Nanobody design against a Limnobacter Hpt domain-containing protein

A methionine on one of the target's helices sits at the center of this site, with leucines and a valine beside it and charged residues around the edge. The target is an Hpt domain-containing protein from Limnobacter, possibly a single domain of it, and the binder is a nanobody (VHH). All structures and binding outcomes here are computer predictions, and none is measured.

Target sequence: MLYDPTEALTRIDNDLELLKMLIGVYLNERETYAHRLTKAYSAADWVELGNAAHNVKGASATIGLEMVREIAETLEKTCRTAPNVPSDKDIQSFQFLYEKLMDRLKQCESAMNQWLSGH

Starting nanobody: QVQLVESGGGSVQAGGSLRLSCAASGVDLSNVIMGWFRQAPGKQREFVAAILWSRGSTYYADSVKGRFTITRDNAKNTMYLQMDSLKPEDTAVYYCNADELGTAFIESEYWGQGTQVTVSS

Folding the sequences together gives this model.
């Protein structure tokens, strides 16, 4: 799975050391992102799940981590457009997107570490 | 109202040391990364060092690793940059920044006014 931060690097005036720092922060915070998502999901707190997804979307966008950003955005929107009492289909969508996002959070570590080692 | 106030700049001979401080007020630092940036004449501002406030994790540009140390004092809402083994190339205005996680200092709301560091050979 590829990580290509070219566009993100352009947005910060090609400050490579700043990008490396931001990737490092993301990697250090990854378990915190995962914990917040899991806590919200396990509690069936769909509003909080949407808020947690929003946070991951923003952090991922910052470093150009598109493979995580896009799933986080979809989960955020799905949670925020659902009715106050979600249907069984709504809940199945939350589960599917939550699991996919958690899987992408696990997969992105090796791609980012490989990018760091080559730069 | 958020304020970041730098201090500790000055002139020093090469090989010397300085300690910069950045005191933050009017902001909750619990979800913030605080950083030092510098700008030499005719150059773009560049990243120097950062500290993730909640965890104390530190990050350094390659050019300063081993010479600069960033620390924090939670009780005083103050970040420090200890600068040892200073070189003429470290001459710059040093800026403190506070940024909420996820904004990449692109949309950072809070910059100090800067403090001059001059290293003479």
């Amino acid at each position: 799975m590829l990580y290509d931060p070219t566009e993100a690097l352009t947005r910060i005036d090609n400050d490579l050391e700043l990008l490396k720092m931001l990737i490092g922060v993301y990697l250090n915070e990854r378990e915190t992102y995962a914990h917040r998502l899991t806590k919200a999901y396990s509690a069936a707190d769909w509003v909080e799940l949407g808020n947690a997804a929003h946070n991951v979307k923003g952090a991922s966008a910052t470093i150009g981590l598109e493979m995580v950003r896009e799933i986080a955005e979809t989960l955020e929107k799905t949670c925020r457009t659902a009715p106050n009492v979600p249907s069984d289909k709504d809940i199945q969508s939350f589960q599917f997107l939550y699991e996919k996002l958690m899987d992408r959070l696990k997969q992105c570590e090796s791609a980012m570490n490989q990018w760091l080692s080559g730069h | 109202q958020v304020q970041l106030v730098e201090s500790g700049g000055g002139s020093v001979q090469a090989g010397g040391s300085l300690r910069l401080s950045c005191a933050a007020s009017g902001v909750d630092l619990s979800n913030v990364i605080m950083g030092w940036f510098r700008q030499a004449p005719g150059k773009q501002r560049e990243f120097v060092a950062a500290i993730l406030w909640s965890r104390g994790s530190t990050y350094y540009a390659d050019s300063v690793k081993g010479r600069f140390t960033i620390t924090r004092d939670n009780a005083k809402n103050t970040m420090y940059l200890q600068m040892d083994s200073l070189k003429p190339e470290d001459t710059a205005v040093y800026y403190c920044n506070a940024d909420e996680l996820g904004t990449a200092f692109i949309e950072s709301e809070y910059w100090g006014q800067g403090t001059q560091v001059t290293v003479s050979s």

Numbering runs sequentially along each chain, without an antibody scheme. At the start, the binder's I33 (CDR1), F47 (framework), A50 and Y59 (CDR2) and F105 (CDR3) surround target M21. Binder F37 meets target L18, and binder R55 forms a salt bridge with target E29. Each candidate is made from the baseline, the best design so far, and compared with it. All mutations are in the binder.

1. According to the prediction, D99F, L101I and E109Q in CDR3 make the binder better at holding the target. D99 has no lasting contact, whereas F99 nestles against target I12, L18, L22 and T62, a largely nonpolar patch that should suit an aromatic ring. Residue 101 trades a light touch on target V25 and E29 for one on T62, and Q109 newly grazes target L18. The binder shifts position, and its F105 leaves target M21. F99 is the likeliest contributor, though it is not isolated. All three mutations enter the baseline.

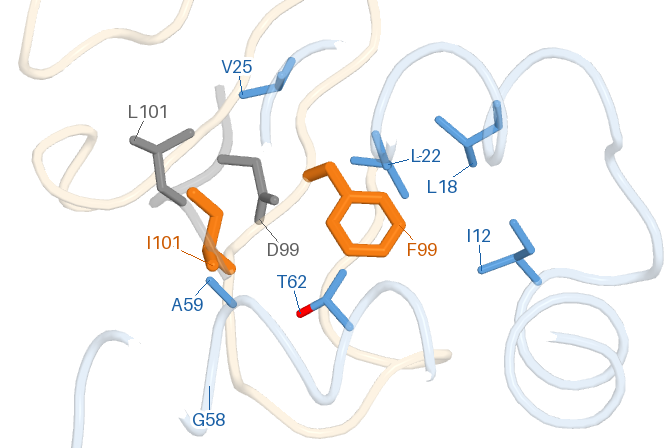
D99F and L101I beside target I12, L18, L22, V25 and T62, with old side chains gray, new ones orange and target residues blue. These views use one predicted model apiece and draw its polar contacts as dashes; the text follows the consensus of the predictions, so the two can differ.

2. Computed for R55S in CDR2 with E107G in CDR3: essentially unaltered binding to the target. R55 pairs with target E29 and hydrogen-bonds to T32, while the short serine only brushes E29. Residue 107 has no stable contact in either form. The backbone of binder T58 gains a hydrogen bond to target N28, which may offset the lost salt bridge. The baseline stays.

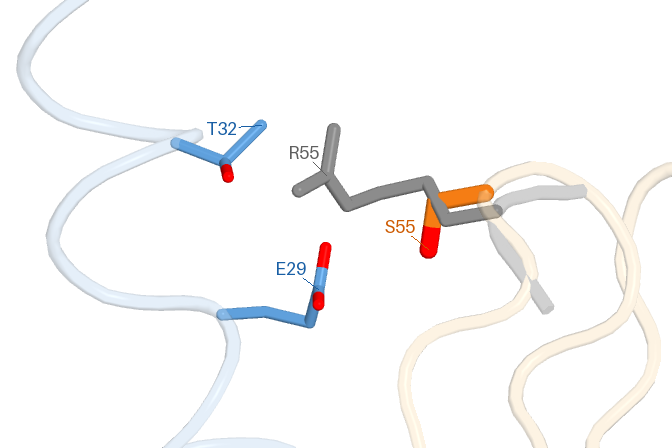
R55S beside target E29 and T32.

3. Here L52V in CDR2 is examined with F105I and I106N in CDR3. Predicted binding is practically unaffected by them. V52 lies against target E29 as the leucine does. The faint contacts of F105 with target T62 and of I106 with target R11 disappear, suggesting that neither bears much load in this pose. Nothing is carried forward.

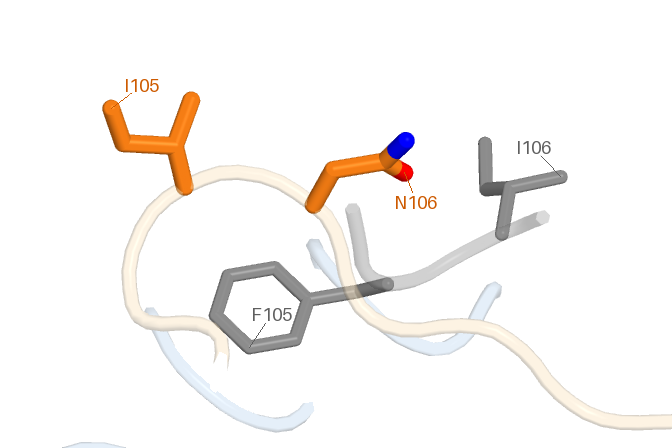
F105I and I106N, with the old binder laid onto the new pose and no target residue near enough to draw.

4. R55H with F99D is a large predicted loss for binding. No reliable arrangement of the complex emerges, so only the old contacts can be read. The mutations remove the arginine that reaches target E29 and T32 and the ring that covers target I12, L18, L22 and T62. Since candidate 2 tolerates losing R55, a charge in the nonpolar patch is the stronger suspect, although histidine may also fit badly. The baseline stands.

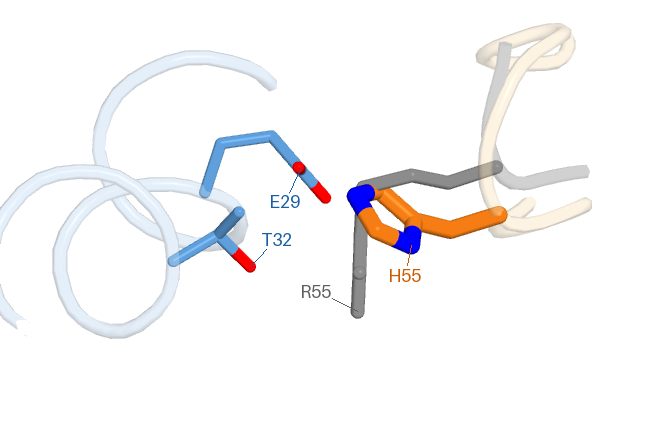
R55H beside target E29 and T32.

5. According to the prediction, F99D, I101F and F105N in CDR3 make the binder worse at holding the target. D99 only skims target L22 and T62, and N105 loses a light touch on T62. F101, unlike the isoleucine, spreads across target L22, V25, Y26, A59 and T62, perhaps partly replacing the ring at 99. Binder R55 also loses its hydrogen bond to target T32, and binder Y59 leaves target G24. The candidate is dropped.

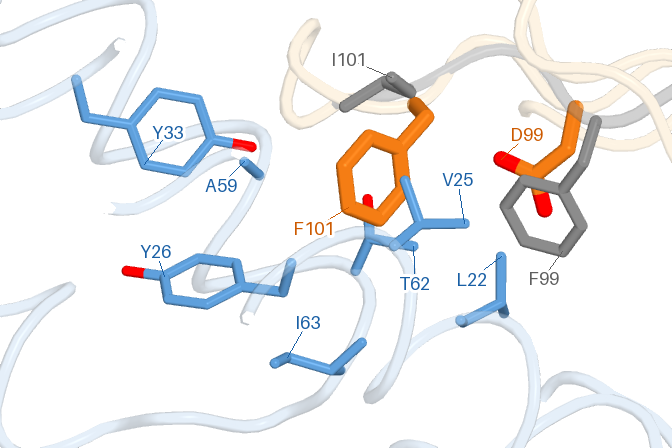
I101F and F99D among target L22, V25, Y26, A59 and T62.

6. Computed for I33P in CDR1 with F99Q in CDR3: much weaker binding to the target. The model cannot place this binder with confidence. In the baseline, I33 rests against target M21 and V25, and F99 covers the patch around L18 and L22. Proline may distort CDR1 and glutamine is a polar substitute for the ring, so either could be responsible. Neither is kept.

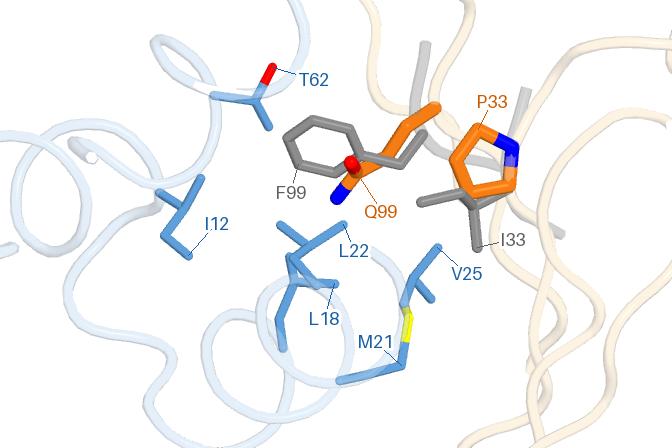
F99Q and I33P laid onto the baseline pose, near target I12, L18, M21, L22, V25 and T62.

7. Here Y59R in CDR2 and G102F in CDR3 are examined. Predicted binding is greatly diminished by them, and the complex has no dependable geometry. Y59 lies along target G24, V25 and N28 and hydrogen-bonds to N28 and E29, a flat fit that flexible arginine may not reproduce. The backbone of G102 hydrogen-bonds to target T62, an approach that may leave no room for a ring. The baseline is unchanged.

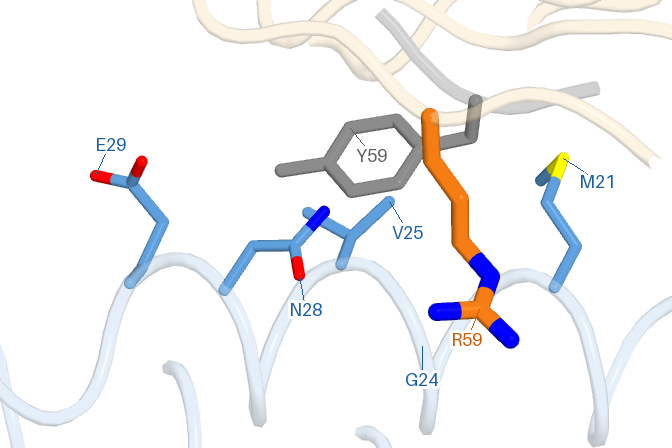
Y59R beside target M21, G24, V25, N28 and E29.

8. A50L in CDR2 with G102N in CDR3 is a major predicted loss for binding. The binder's placement becomes uncertain. A50 already touches target M21 with just a methyl group, so leucine could crowd it. Asparagine adds a side chain where the glycine backbone meets target T62. The two effects cannot be separated, and both mutations are discarded.

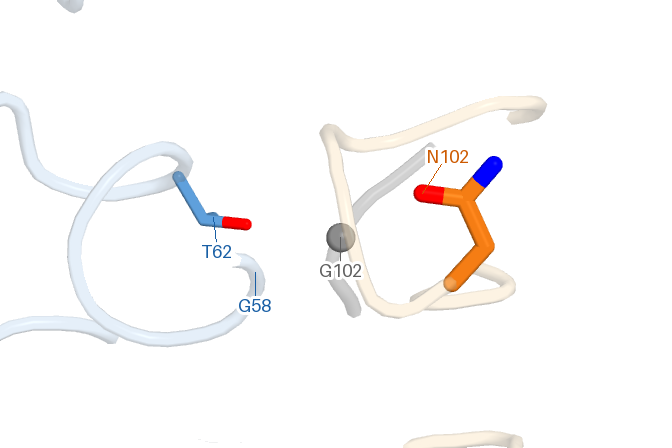
G102N beside target G58 and T62.

9. According to the prediction, I33S, R55F and G102D, one in each CDR, make the binder far worse at holding the target. No trustworthy pose results. Serine offers less nonpolar surface to target M21 and V25, phenylalanine cannot pair with target E29, and aspartate could disturb the backbone bond to target T62. Every replacement of G102 so far accompanies a large loss, though always alongside other mutations. The baseline is retained.

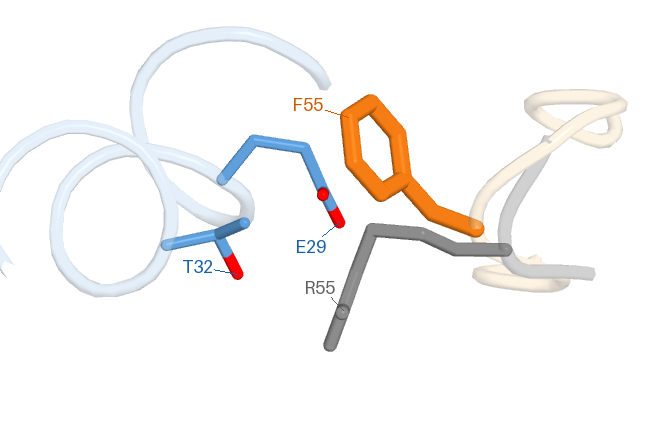
R55F laid onto the baseline pose, near target E29 and T32.

10. Computed for L52P with R55S in CDR2: tighter binding to the target. P52 keeps the leucine's contact with target E29 and adds V25. S55 gives up the salt bridge and the bond to target T32 but hydrogen-bonds to E29, which it only brushes in candidate 2. Proline may shape the loop so that the short hydroxyl reaches the carboxylate. The pair joins the baseline.

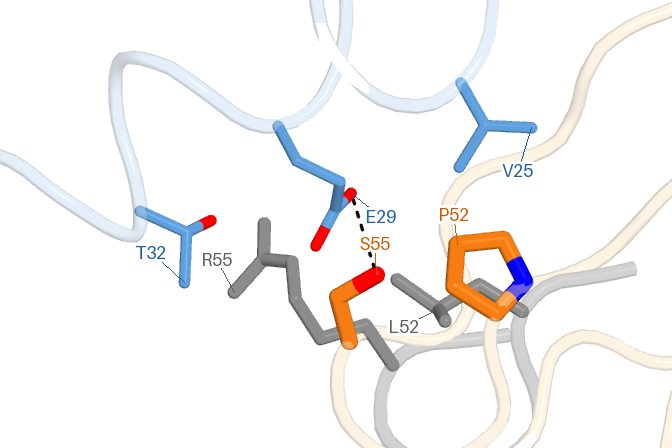
R55S and L52P beside target V25, E29 and T32.

11. Here S55N in CDR2 and T103S in CDR3 are examined. Predicted binding is sharply diminished by them. Binder N55 still hydrogen-bonds to target E29, and residue 103 merely moves its light contact from target H54 to G58. Binder P52 loses its contact with E29, but these small differences do not explain so large a drop. Neither mutation is adopted.

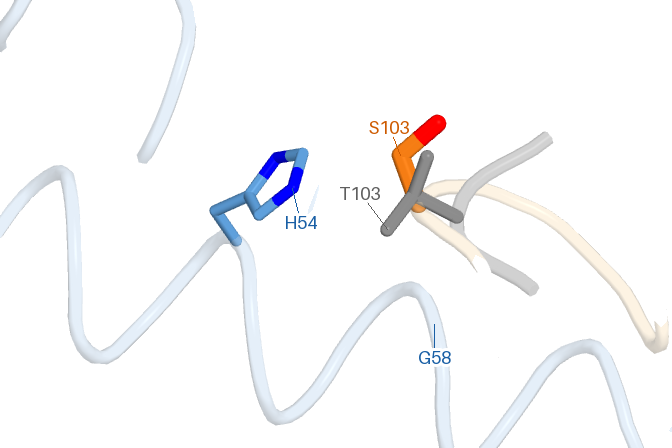
T103S beside target H54 and G58.

12. A50L with S57L in CDR2 is a large predicted loss for binding. The model finds no convincing placement. Leucine again replaces the small residue facing target M21, and L57 cannot make the hydrogen bond that S57 gives to target E29. Crowding and a lost polar partner are both plausible causes. The baseline stays.

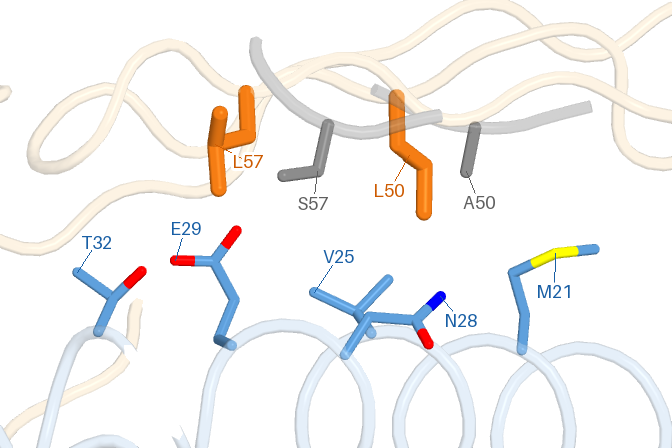
A50L and S57L near target M21, V25, N28, E29 and T32.

13. According to the prediction, P52T and Y59K in CDR2 make the binder much worse at holding the target. T52 keeps the contact with target E29 but loses V25, while K59 meets target G24 as the tyrosine does. The visible change is modest, so the loss of proline's rigidity or tyrosine's broad face may matter more than the contacts show. Both mutations are set aside.

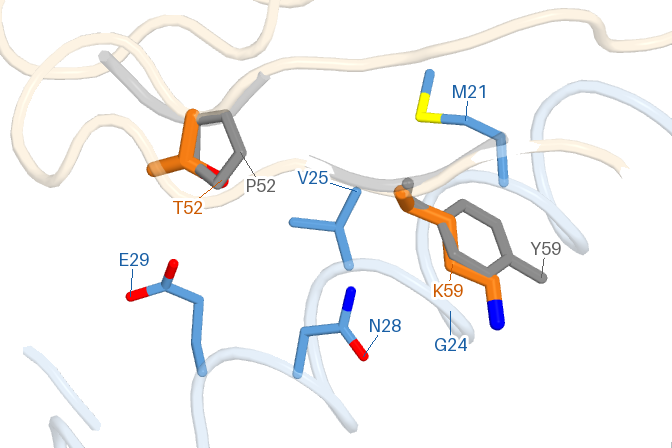
Y59K and P52T near target M21, G24, V25, N28 and E29.

14. Computed for N31R in CDR1 with F105L in CDR3: about the same binding to the target. Residue 31 forms no persistent contact before or after. In the present baseline F105 leans on target R11, and leucine preserves that while adding target A61. An aromatic ring seems unnecessary at this edge. The baseline does not change.

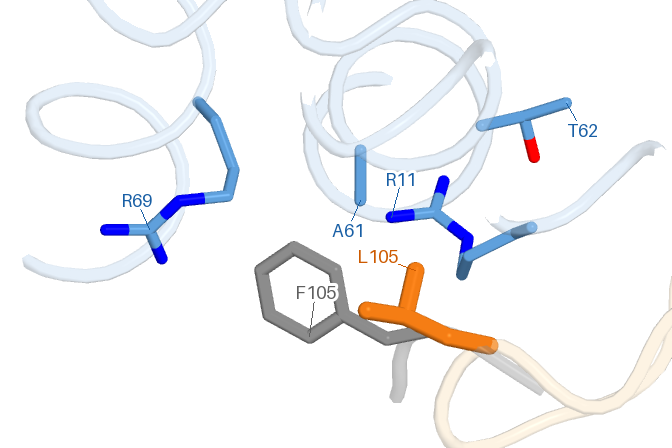
F105L beside target R11, A61, T62 and R69.

15. Here A50K and S55Y in CDR2 are examined with E107W in CDR3. Predicted binding is severely diminished by them, leaving no credible pose. Lysine brings length and charge to the spot facing target M21. Tyrosine is far bulkier than the serine bonded to target E29, and tryptophan removes the salt bridge that E107 now makes with target R11. Blame cannot be assigned among them, and none is kept.

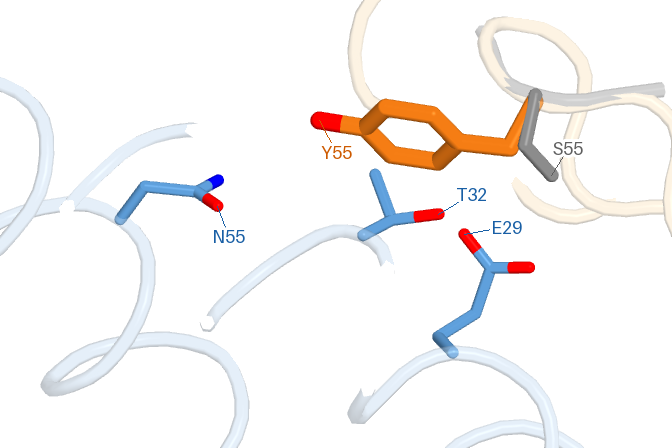
S55Y laid onto the baseline pose, near target E29, T32 and N55.

16. A50F in CDR2 with I101L in CDR3 is a heavy predicted loss for binding. F50 contacts target L22 and V25 in place of M21, and the binder shifts. Binder I33 loses target M21 and V25, and binder F37 loses M21, which suggests that the ring pries the central contacts apart. L101 settles against target T62, where isoleucine only grazes G58, A59 and T62, and binder Y59 gains a hydrogen bond to target E29, but these evidently do not compensate. The baseline stands.

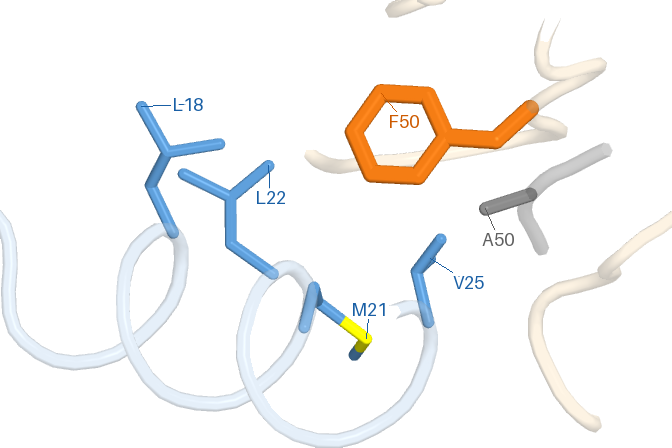
A50F among target L18, M21, L22 and V25.

17. According to the prediction, V32Y in CDR1 and E107G in CDR3 make the binder better at holding the target. Residue 32 has no sustained target contact in either form, and G107 gives up the salt bridge to target R11 without replacing it. The contacts do not account for the gain, which may come from loop conformation. Both mutations enter the baseline.

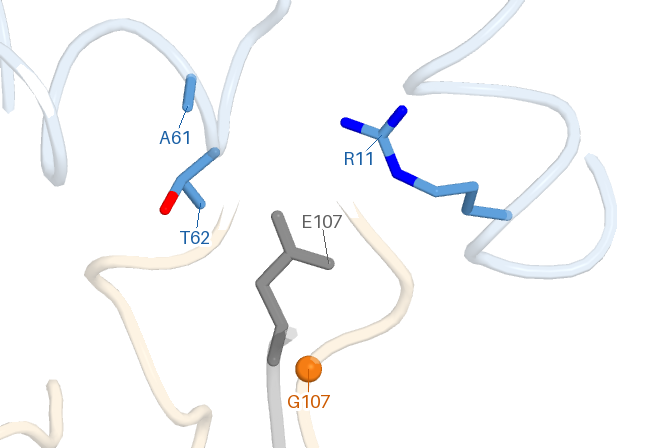
E107G near target R11, A61 and T62.

18. Computed for A104S with I106G in CDR3: virtually unaltered binding to the target. S104 lightly touches target R11, as alanine does, and also A61. G106 keeps only a trace of the isoleucine's contact with R11, consistent with a tolerant edge of the interface. The mutations are not carried forward.

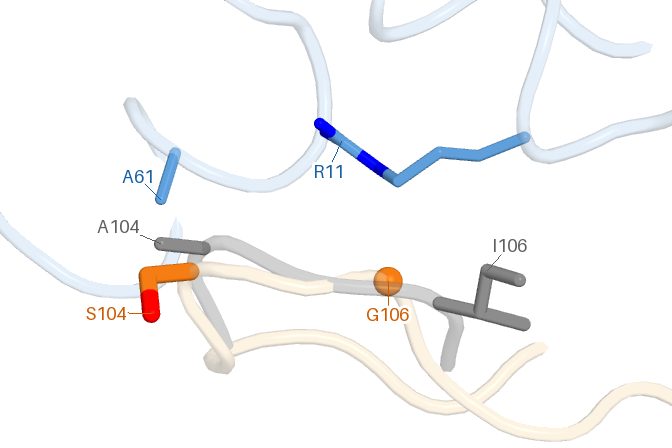
A104S and I106G beside target R11 and A61.

The best design overall is candidate 17, carrying V32Y, L52P, R55S, D99F, L101I, E107G and E109Q. Its interface is modelled with confidence, and its predicted binding is far better than the starting nanobody's.

Final nanobody: QVQLVESGGGSVQAGGSLRLSCAASGVDLSNYIMGWFRQAPGKQREFVAAIPWSSGSTYYADSVKGRFTITRDNAKNTMYLQMDSLKPEDTAVYYCNAFEIGTAFIGSQYWGQGTQVTVSS

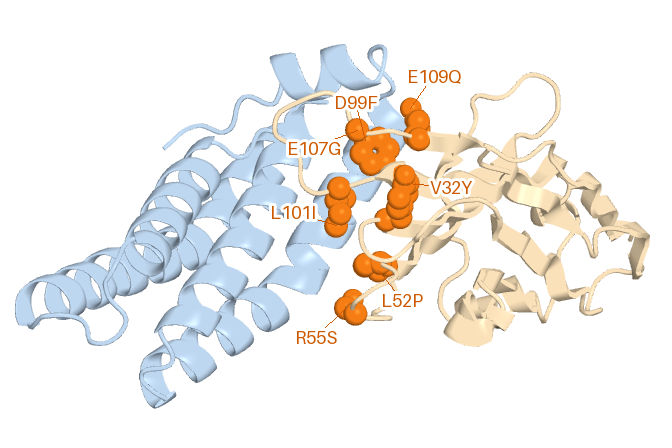
The whole final complex, with the target pale blue, the binder pale orange and side chains that differ from the start as orange spheres.

The predictions favor a close nonpolar fit around target M21, supplied by binder I33, F37, F47 and a small A50, together with a phenylalanine at binder position 99 over target I12, L18, L22 and T62. In CDR2 they favor P52 against target V25 and E29, serines at 55 and 57 hydrogen-bonding to E29, and Y59 along target G24 and V25. Backbone hydrogen bonds link binder F47, T58 and G102 to target E17, N28 and T62 respectively, and binder R45 pairs with target D15. Binder positions 104 to 106 appear permissive, and salt bridges from 55 and 107 appear dispensable.

The predictions disfavor larger residues at binder position 50, polar or charged ones at 99, positive charges at 59, and replacing I33 or G102. Each of these appears only in combination with other mutations, so the warnings are inferences from recurring losses.